# Side-chain changes in a minibinder against a MOSC domain protein

The target is a bacterial MOSC domain-containing protein.

Target sequence: MTSARLIGIARHDRPHGPIQTVDHVGVTCTEGVHGDYRGALKPGRNRRQVTVMRAEDWFAAVEEVGLPVEWQERRVNLLVQGLKEWPPEPGQVMRVGAALALRINGECDPCKRMDALVDGLQRALRPGWRGGIIATVIADGDIALGDDVSVHVEAMTGSKA

Starting binder sequence: PLSAAERRSVNYYAKMEVWYAMKAFAARLGVSEDSPDFKELVALFREFFKHSKDDPAQDLELAEALREQDEERVAELLGPFAGRFRRWLARQ

Structure prediction before any mutation:
């Protein structure tokens, strides 16, 4: 069974700070993506702790505006490729690599800053949650480029004994 | 045969190669990315991408010509934008 892959990891250490891409990183419930300033905000209540975008959606948006822009300029943490079903439902769990689990909370809404990069980019990112999703870490994990990515519906029945 | 998603990926990365090569080309001419001359070059390449059909092999050839500073080959590959490119280049 072919699954989706992690193909990008990005972080920035302060609001509007320079974007760093890395080949591997630790991701934890307390800090989110290590080195990313957003991950430790609002402890226990951070619905935007980790952000994820599909590469296919970035490629489609960039094609519509007609100018190549690096994917990390979207300022999401994770770029994944190969997820066929999108957008996911809030409450579903994305697993990355051996251990990382992310609870999906909703759409990562593209802001007007995208139009500062290329006119029309904000609009191009809106259909089908092309701009990505927001999530919270629910199980710590180390991740690396090439790791498997999957999205699961979590069963609620019988979870308490 | 490539799926639509695979074709978009190939097109994207080929255009990114042109983009990086264009920046390096300008830098080797001493053109600062903050300058009006650089912004004009960016506008030229934006219009080229908007008016050209996707051709990743040609894009990769363009990127290589830019990396080699092969100005005449760059102009040829820019097609209808060749004259605009040559005029831009003459001002450097």
């Amino acid at each position: 069974m072919t699954s989706a892959r992690l193909i990008g990891i990005a972080r920035h250490d302060r609001p509007h700070g320079p974007i760093q891409t890395v080949d591997h990183v630790g991701v934890t419930c307390t800090e989110g993506v290590h080195g990313d300033y957003r991950g430790a905000l609002k402890p226990g209540r951070n619905r935007r702790q980790v952000t994820v975008m599909r590469a296919e959606d970035w490629f489609a948006a960039v094609e519509e505006v007609g100018l190549p822009v690096e994917w990390q300029e979207r300022r999401v943490n994770l770029l994944v490729q190969g997820l066929k079903e999108w957008p996911p439902e809030p409450g579903q769990v994305m697993r990355v690599g051996a251990a990382l689990a992310l609870r999906i909370n909703g759409e990562c809404d593209p802001c007007k800053r995208m139009d500062a990069l290329v006119d029309g980019l904000q609009r191009a990112l809106r259909p089908g949650w092309r701009g990505g999703i927001i999530a919270t870490v629910i199980a710590d994990g180390d991740i690396a480029l090439g790791d498997d990515v999957s999205v699961h519906v979590e069963a609620m029945t019988g979870s308490k004994a | 045969p490539l799926s639509a998603a695979e074709r978009r990926s190939v097109n994207y990365y080929a255009k990114m190669e042109v983009w990086y090569a264009m920046k390096a080309f300008a830098a080797r001419l001493g053109v600062s990315e903050d300058s009006p001359d650089f912004k004009e070059l960016v506008a030229l390449f934006r219009e080229f991408f908007k008016h050209s059909k996707d051709d990743p092999a040609q894009d990769l050839e363009l990127a290589e010509a830019l990396r080699e500073q092969d100005e005449e080959r760059v102009a040829e590959l820019l097609g209808p934008f060749a004259g605009r490119f040559r005029r831009w280049l003459a001002r450097q």

All structures and outcomes here are computed predictions, and none has been tested in the laboratory.

## The binder's first helix

How would S9E change the interaction with the target? It is predicted to strengthen it. Serine 9, on the binder's first helix, rests against target F59. Glutamate keeps that contact and adds a hydrogen bond to Q81 on a target strand, probably because its longer side chain reaches a partner that serine cannot. S9E is carried forward in the running best.

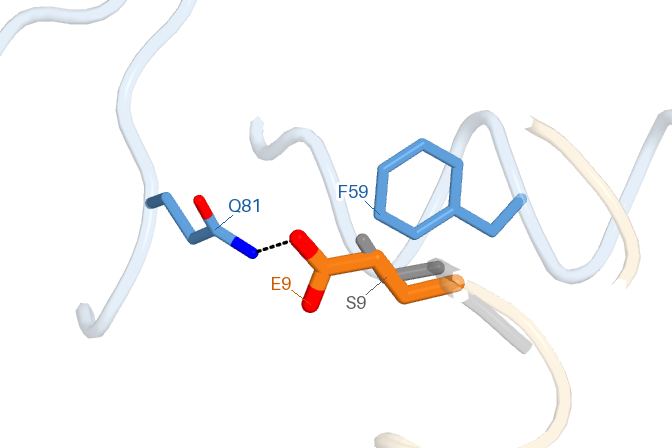
S9E beside target F59 and Q81, with the old side chain in gray, the new one in orange and target residues in blue. The close-ups each come from a single predicted structure, whose polar contacts are dashed; a bond that most other predictions lack is treated as absent in the text.

Does Y20N help, hurt or make no difference? It is neutral in the prediction. Binder Y20 lies against E70 in a target loop and hydrogen-bonds to it, whereas the shorter asparagine only grazes it. This suggests that the tyrosine's hydrogen bond contributes little. The running best keeps Y20.

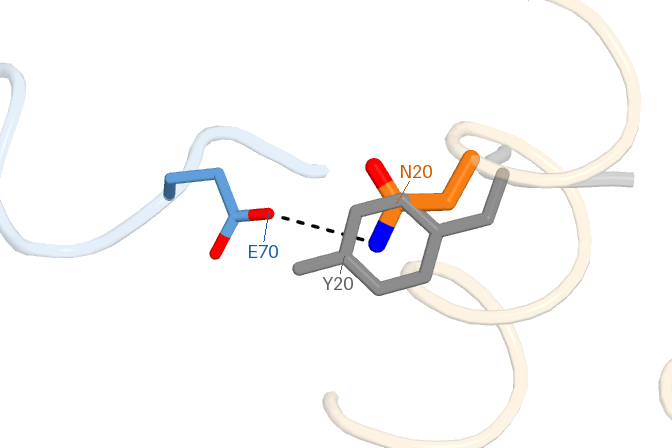
Y20N beside target E70.

Say we build Y12V and M16Y into the binder: gain, loss or no real change in binding? A large predicted loss. Binder Y12 nestles against target W58, F59 and V62, with hydrogen bonds to W58 and the backbone of V69. Binder M16 covers target P68, V69 and E70. With both mutations, the binder cannot be placed reliably. Valine lacks tyrosine's ring and hydroxyl, and a tyrosine at 16 may crowd the loop, but this round cannot separate the two effects.

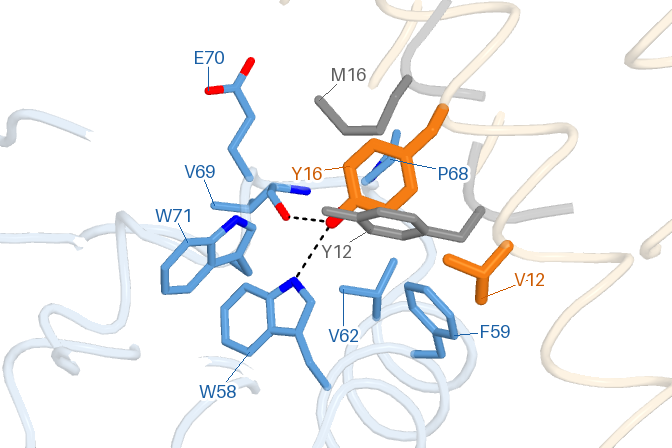
Y12V and M16Y with target W58, F59, V62, P68, V69, E70 and W71.

Could E9D with W19L cost the binder some of its grip? Yes, the modelled grip loosens greatly. Aspartate, one carbon shorter than glutamate, still meets target F59 but loses the bond to Q81. Leucine touches target L67 and P68, as the tryptophan does. Elsewhere, binder R8 no longer rests on target A60 and E63, and binder Y13 leaves F59, while new contacts form along the target's G66 to P68 loop. Neither mutation can be blamed alone, and neither is kept.

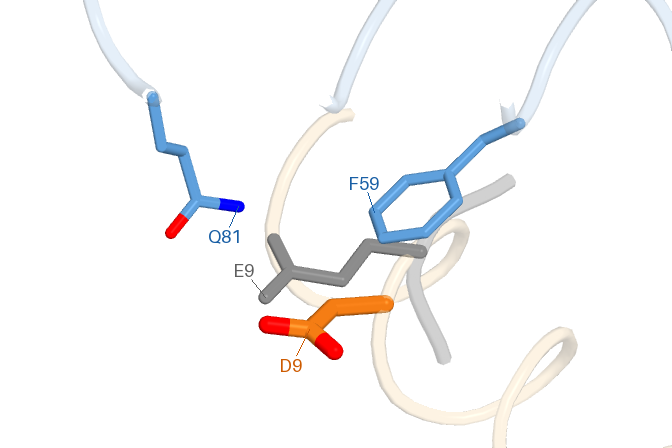
E9D beside target F59 and Q81.

Would the E9H variant be preferred over the running best? No, the running best is predicted to bind far better. Histidine preserves both the contact with target F59 and the hydrogen bond to Q81. Binder R8 even gains a contact with target F59, and binder V42 with target L67. The contacts do not explain the loss, though the missing negative charge may matter.

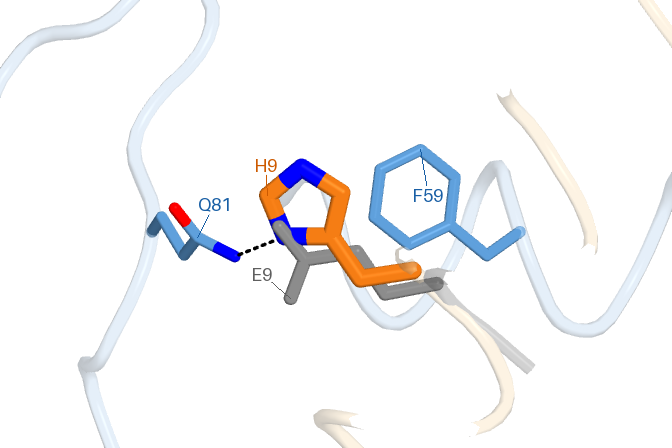
E9H beside target F59 and Q81.

What would R8H do to the interaction? It is expected to weaken it severely. Binder R8 lies along A60 and E63 on a target helix and forms a salt bridge with E63. Histidine is shorter and mostly uncharged, so it probably cannot replace that pairing, and no dependable binding arrangement emerges for the variant.

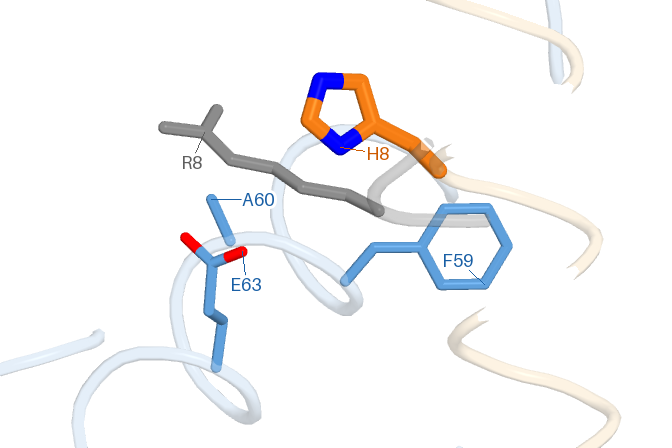
R8H laid onto the earlier design's pose, with target F59, A60 and E63.

Is R8Y helpful, harmful or neutral? Very harmful, by the prediction. Without the arginine's salt bridge to target E63, the binder adopts a different pose. The tyrosine now sits against target R5 and Q81, with backbone-mediated hydrogen bonds to target S3 and Q81. These new contacts apparently fall well short of replacing the original arrangement, so R8 stays.

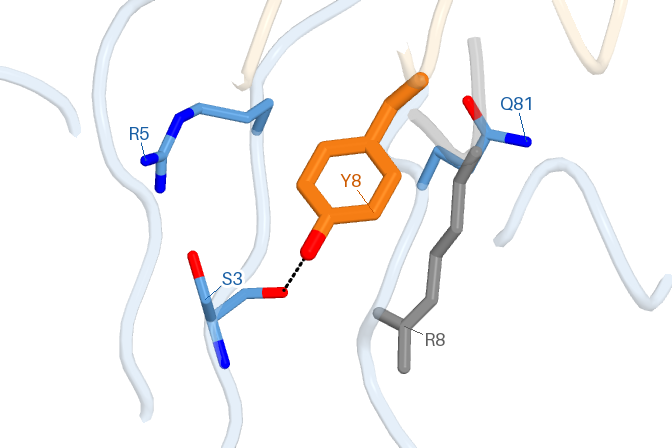
R8Y with target S3, R5 and Q81, the old binder laid onto the new pose.

## The first and second helices together

Suppose the binder carries E9I and F49L: does it gain or lose binding, or stay level? It loses heavily in the prediction. Isoleucine has no polar group to take over the bond from binder E9 to target Q81. On the second helix, leucine replaces the aromatic ring that leans on target P68. The variant's position on the target is uncertain, and either mutation or both could be responsible.

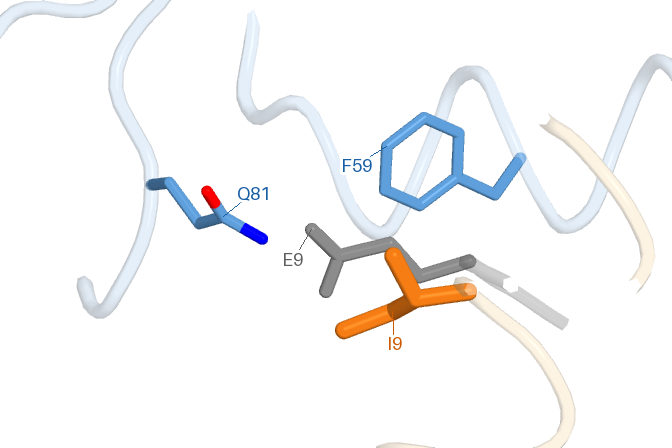
E9I laid onto the earlier design's pose, with target F59 and Q81.

Might E9R with R46E loosen the binder's hold? Yes, the computed hold weakens. Both mutations reverse a charge. Arginine at 9 stays against target F59 but drops the bond to Q81. Glutamate at 46, on the second helix, stays against target L67 but loses the hydrogen bond to the backbone of target D119, plausibly because it cannot donate one as arginine does. Binder K50 gains a contact with L67. The share of each mutation is unknown, and both are dropped.

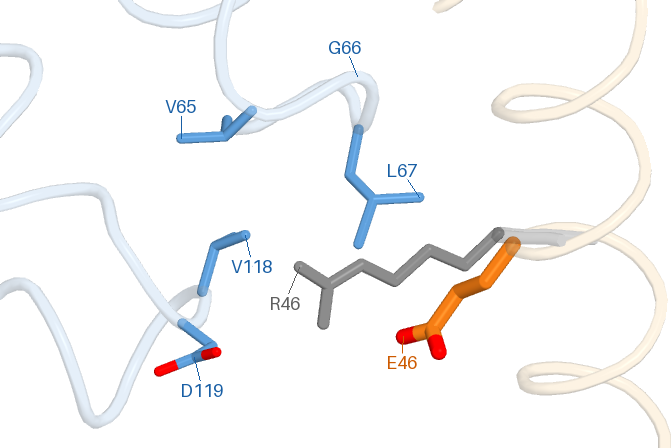
R46E with target V65, G66, L67, V118 and D119.

Would F49Y be favored over the running best for engaging the target? No, neither is predicted to bind better. Phenylalanine rests on target P68, while tyrosine, with its added hydroxyl, only brushes target G66. That ring's contact with the proline therefore seems dispensable here. The running best retains F49.

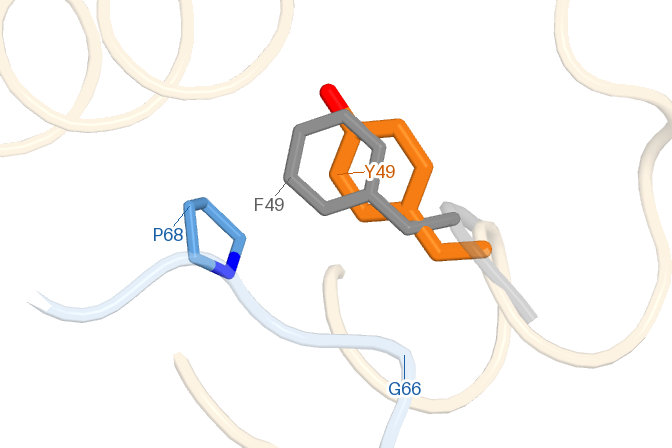
F49Y beside target G66 and P68.

How would Y12H affect the interaction? It would weaken it sharply, according to the prediction. Binder Y12 links the target helix at W58, F59 and V62 to the loop backbone at V69. Histidine is also aromatic and can form hydrogen bonds, but its smaller ring may not span that gap. The variant finds no convincing place on the target.

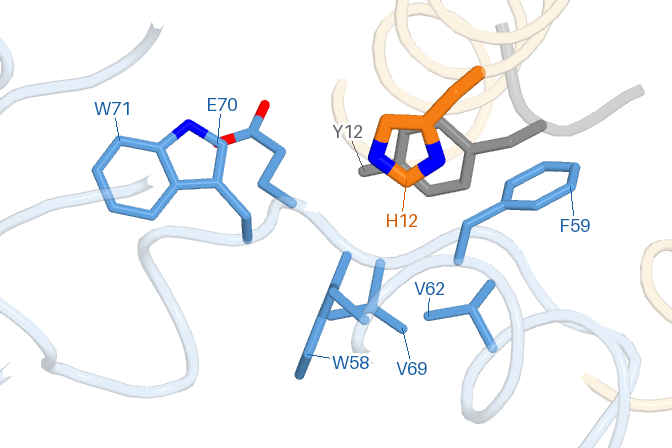
Y12H with target W58, F59, V62, V69, E70 and W71.

How does Y12L rate: helpful, harmful or neutral? Very harmful to predicted binding, and again the complex cannot be modelled with confidence. Leucine is hydrophobic, but its side chain cannot hydrogen-bond to target W58 or V69. Together with the histidine round, this suggests that the site needs tyrosine's combination of a broad ring and a hydroxyl at its tip.

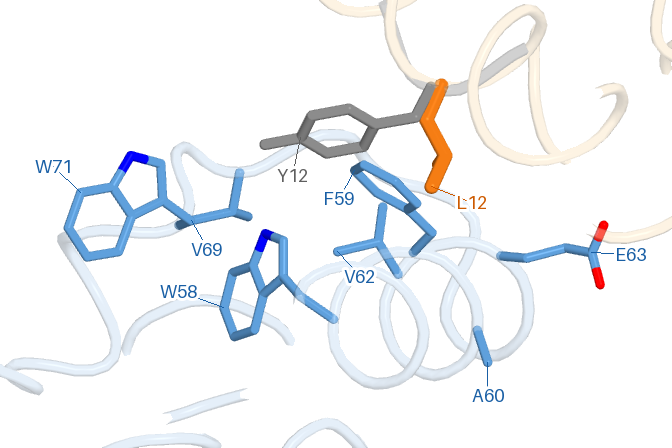
Y12L laid onto the earlier design's pose, with target W58, F59, A60, V62, E63, V69 and W71.

## Along the first helix and beyond it

Say we introduce A5D and E64R: gain, loss or no real change? A predicted gain. Alanine 5 has no lasting contact with the target, whereas aspartate touches target E56, and nearby binder R7 gains a salt bridge to target E63. Position 64, on the binder's third helix, makes no consistent contact before or after. D5 and E56 are both negative, so their meeting is no obvious explanation, and neither mutation can take sole credit. Both join S9E in the running best.

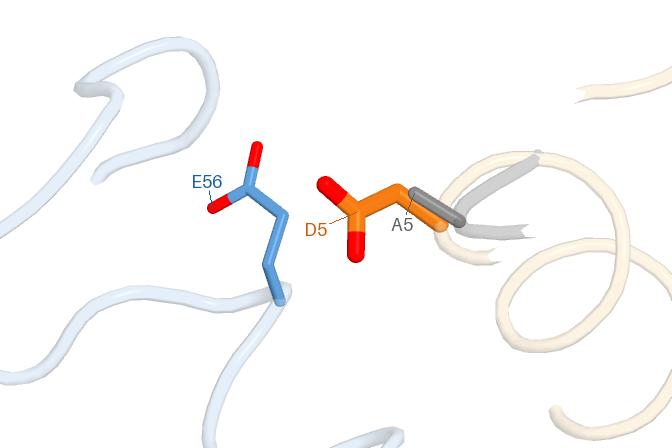
A5D beside target E56.

Could E9N cost the binder any grip? Yes, a great deal of its predicted grip. Asparagine keeps the contact with target F59 but lacks the bond to Q81. The loss comes despite new contacts from binder V42 to target L67 and from binder R46 to the backbone of target V65. Of the residues tried at position 9, only glutamate combines long reach with negative charge, which may be why it is favored.

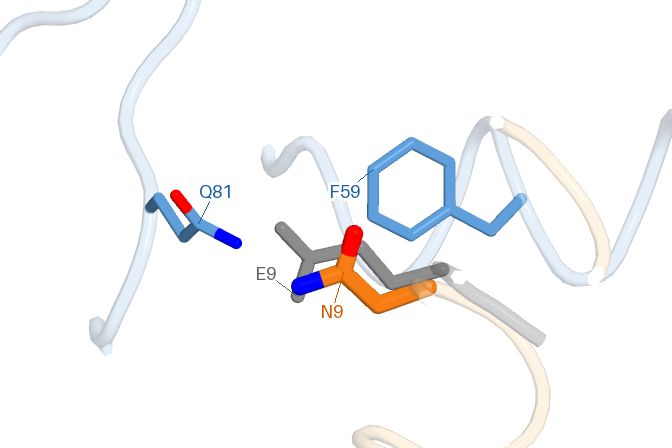
E9N beside target F59 and Q81.

Would the W19V variant be preferred over the running best? Yes, it is predicted to bind better. Tryptophan and valine both touch target P68. With valine, binder Y12 also reaches P68, and binder R46 hydrogen-bonds to the backbones of target V65 and D119. A compact side chain may let its neighbors settle against these loops. The earlier W19L came paired with E9D, so it is no clean test of that idea. W19V is carried forward.

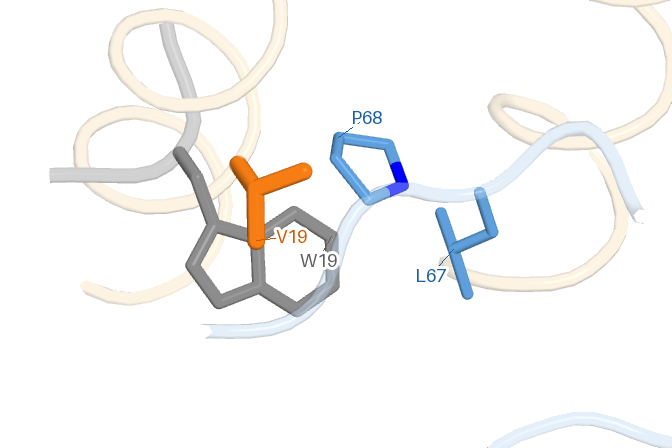
W19V beside target L67 and P68.

## The flanks of the interface and the scaffold

How would V42F alter the interaction? It is predicted to weaken it. Valine 42, on the binder's second helix, only skims target L67, while phenylalanine presses against target L67, V69 and V118. Other loop contacts appear too, but binder Y12 loses its hydrogen bonds to target W58 and V69, and binder F49 leaves target P68. The added bulk seems to disturb more valuable interactions than it creates, so V42 stays.

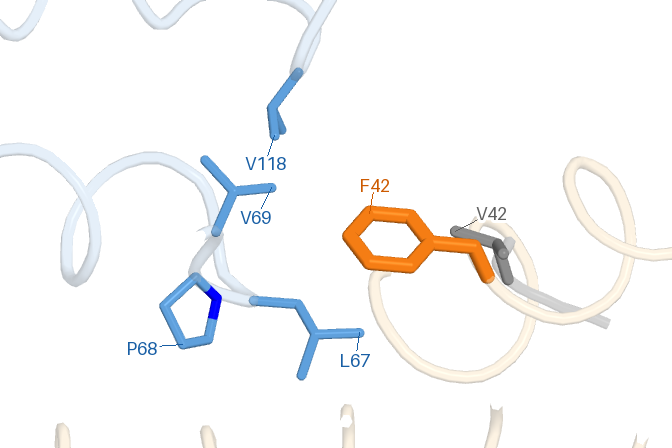
V42F with target L67, P68, V69 and V118.

Does W88F help, hurt or leave binding alone? Predicted binding is about the same. Position 88 lies on the binder's fifth helix, and neither aromatic side chain has a stable contact with the target, which fits the neutral result. The running best keeps W88.

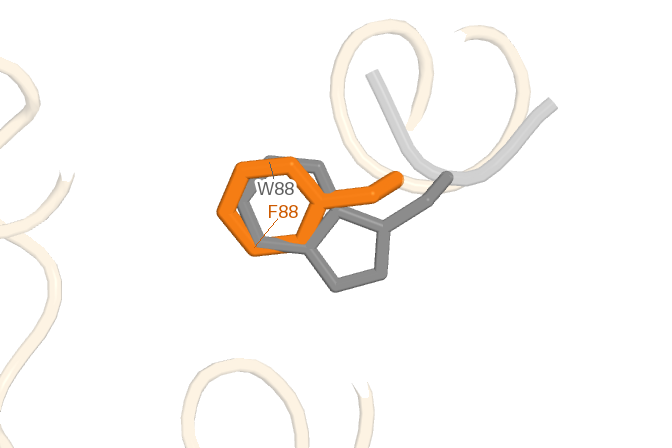
W88F, with no target residue close enough to be drawn.

If we put R8Q into the binder, is there a gain, a loss or no real change? A predicted loss. Arginine lies against target F59, A60 and E63 and forms a salt bridge with E63. Glutamine keeps the F59 contact but offers E63 only an uncharged hydrogen bond. Binder R46 picks up target G66, but binder D5 leaves target E56 and binder R7 loses its own bridge to E63. As with histidine and tyrosine, the likely shortcoming is the lack of a long, positive side chain.

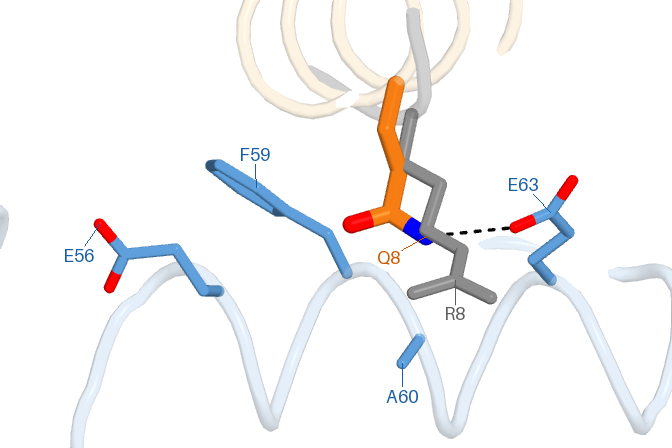
R8Q with target E56, F59, A60 and E63.

## The whole interface

The best design of the series carries A5D, S9E, W19V and E64R. It is predicted to bind far better than the start, and its interface is modelled with confidence.

Final binder sequence: PLSADERREVNYYAKMEVVYAMKAFAARLGVSEDSPDFKELVALFREFFKHSKDDPAQDLELARALREQDEERVAELLGPFAGRFRRWLARQ

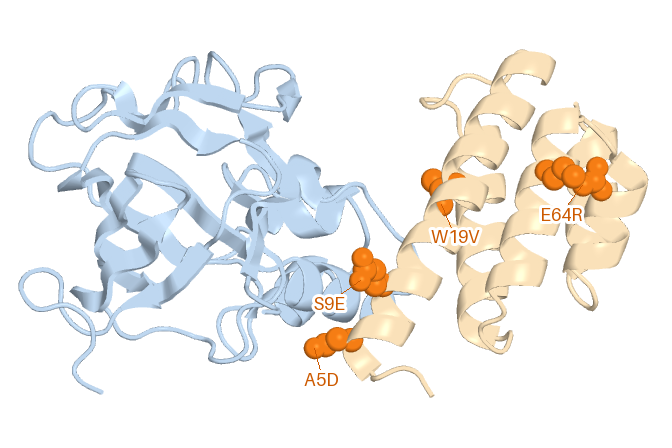
The final complex, with the target in pale blue, the binder in pale orange and side chains that differ from the start as orange spheres.

What does this target want from a binder? The predictions favor a first helix built around R8, E9 and Y12: a long positive side chain for target E63, a glutamate that reaches target Q81, and a tyrosine that fits against target W58, F59 and V62 while bonding to the V69 backbone. Facing the target's L67 to E70 loop, they favor a compact valine over tryptophan at binder position 19, with binder M16, R46 and F49 lining the same loop. Binder D5 and R64 are favored as a pair, and positions 20, 49 and 88 tolerate the substitutions tried.

The predictions argue against replacing R8, E9 or Y12, even with similar residues, and against bulk at binder position 42 that adds contacts at the expense of Y12's hydrogen bonds.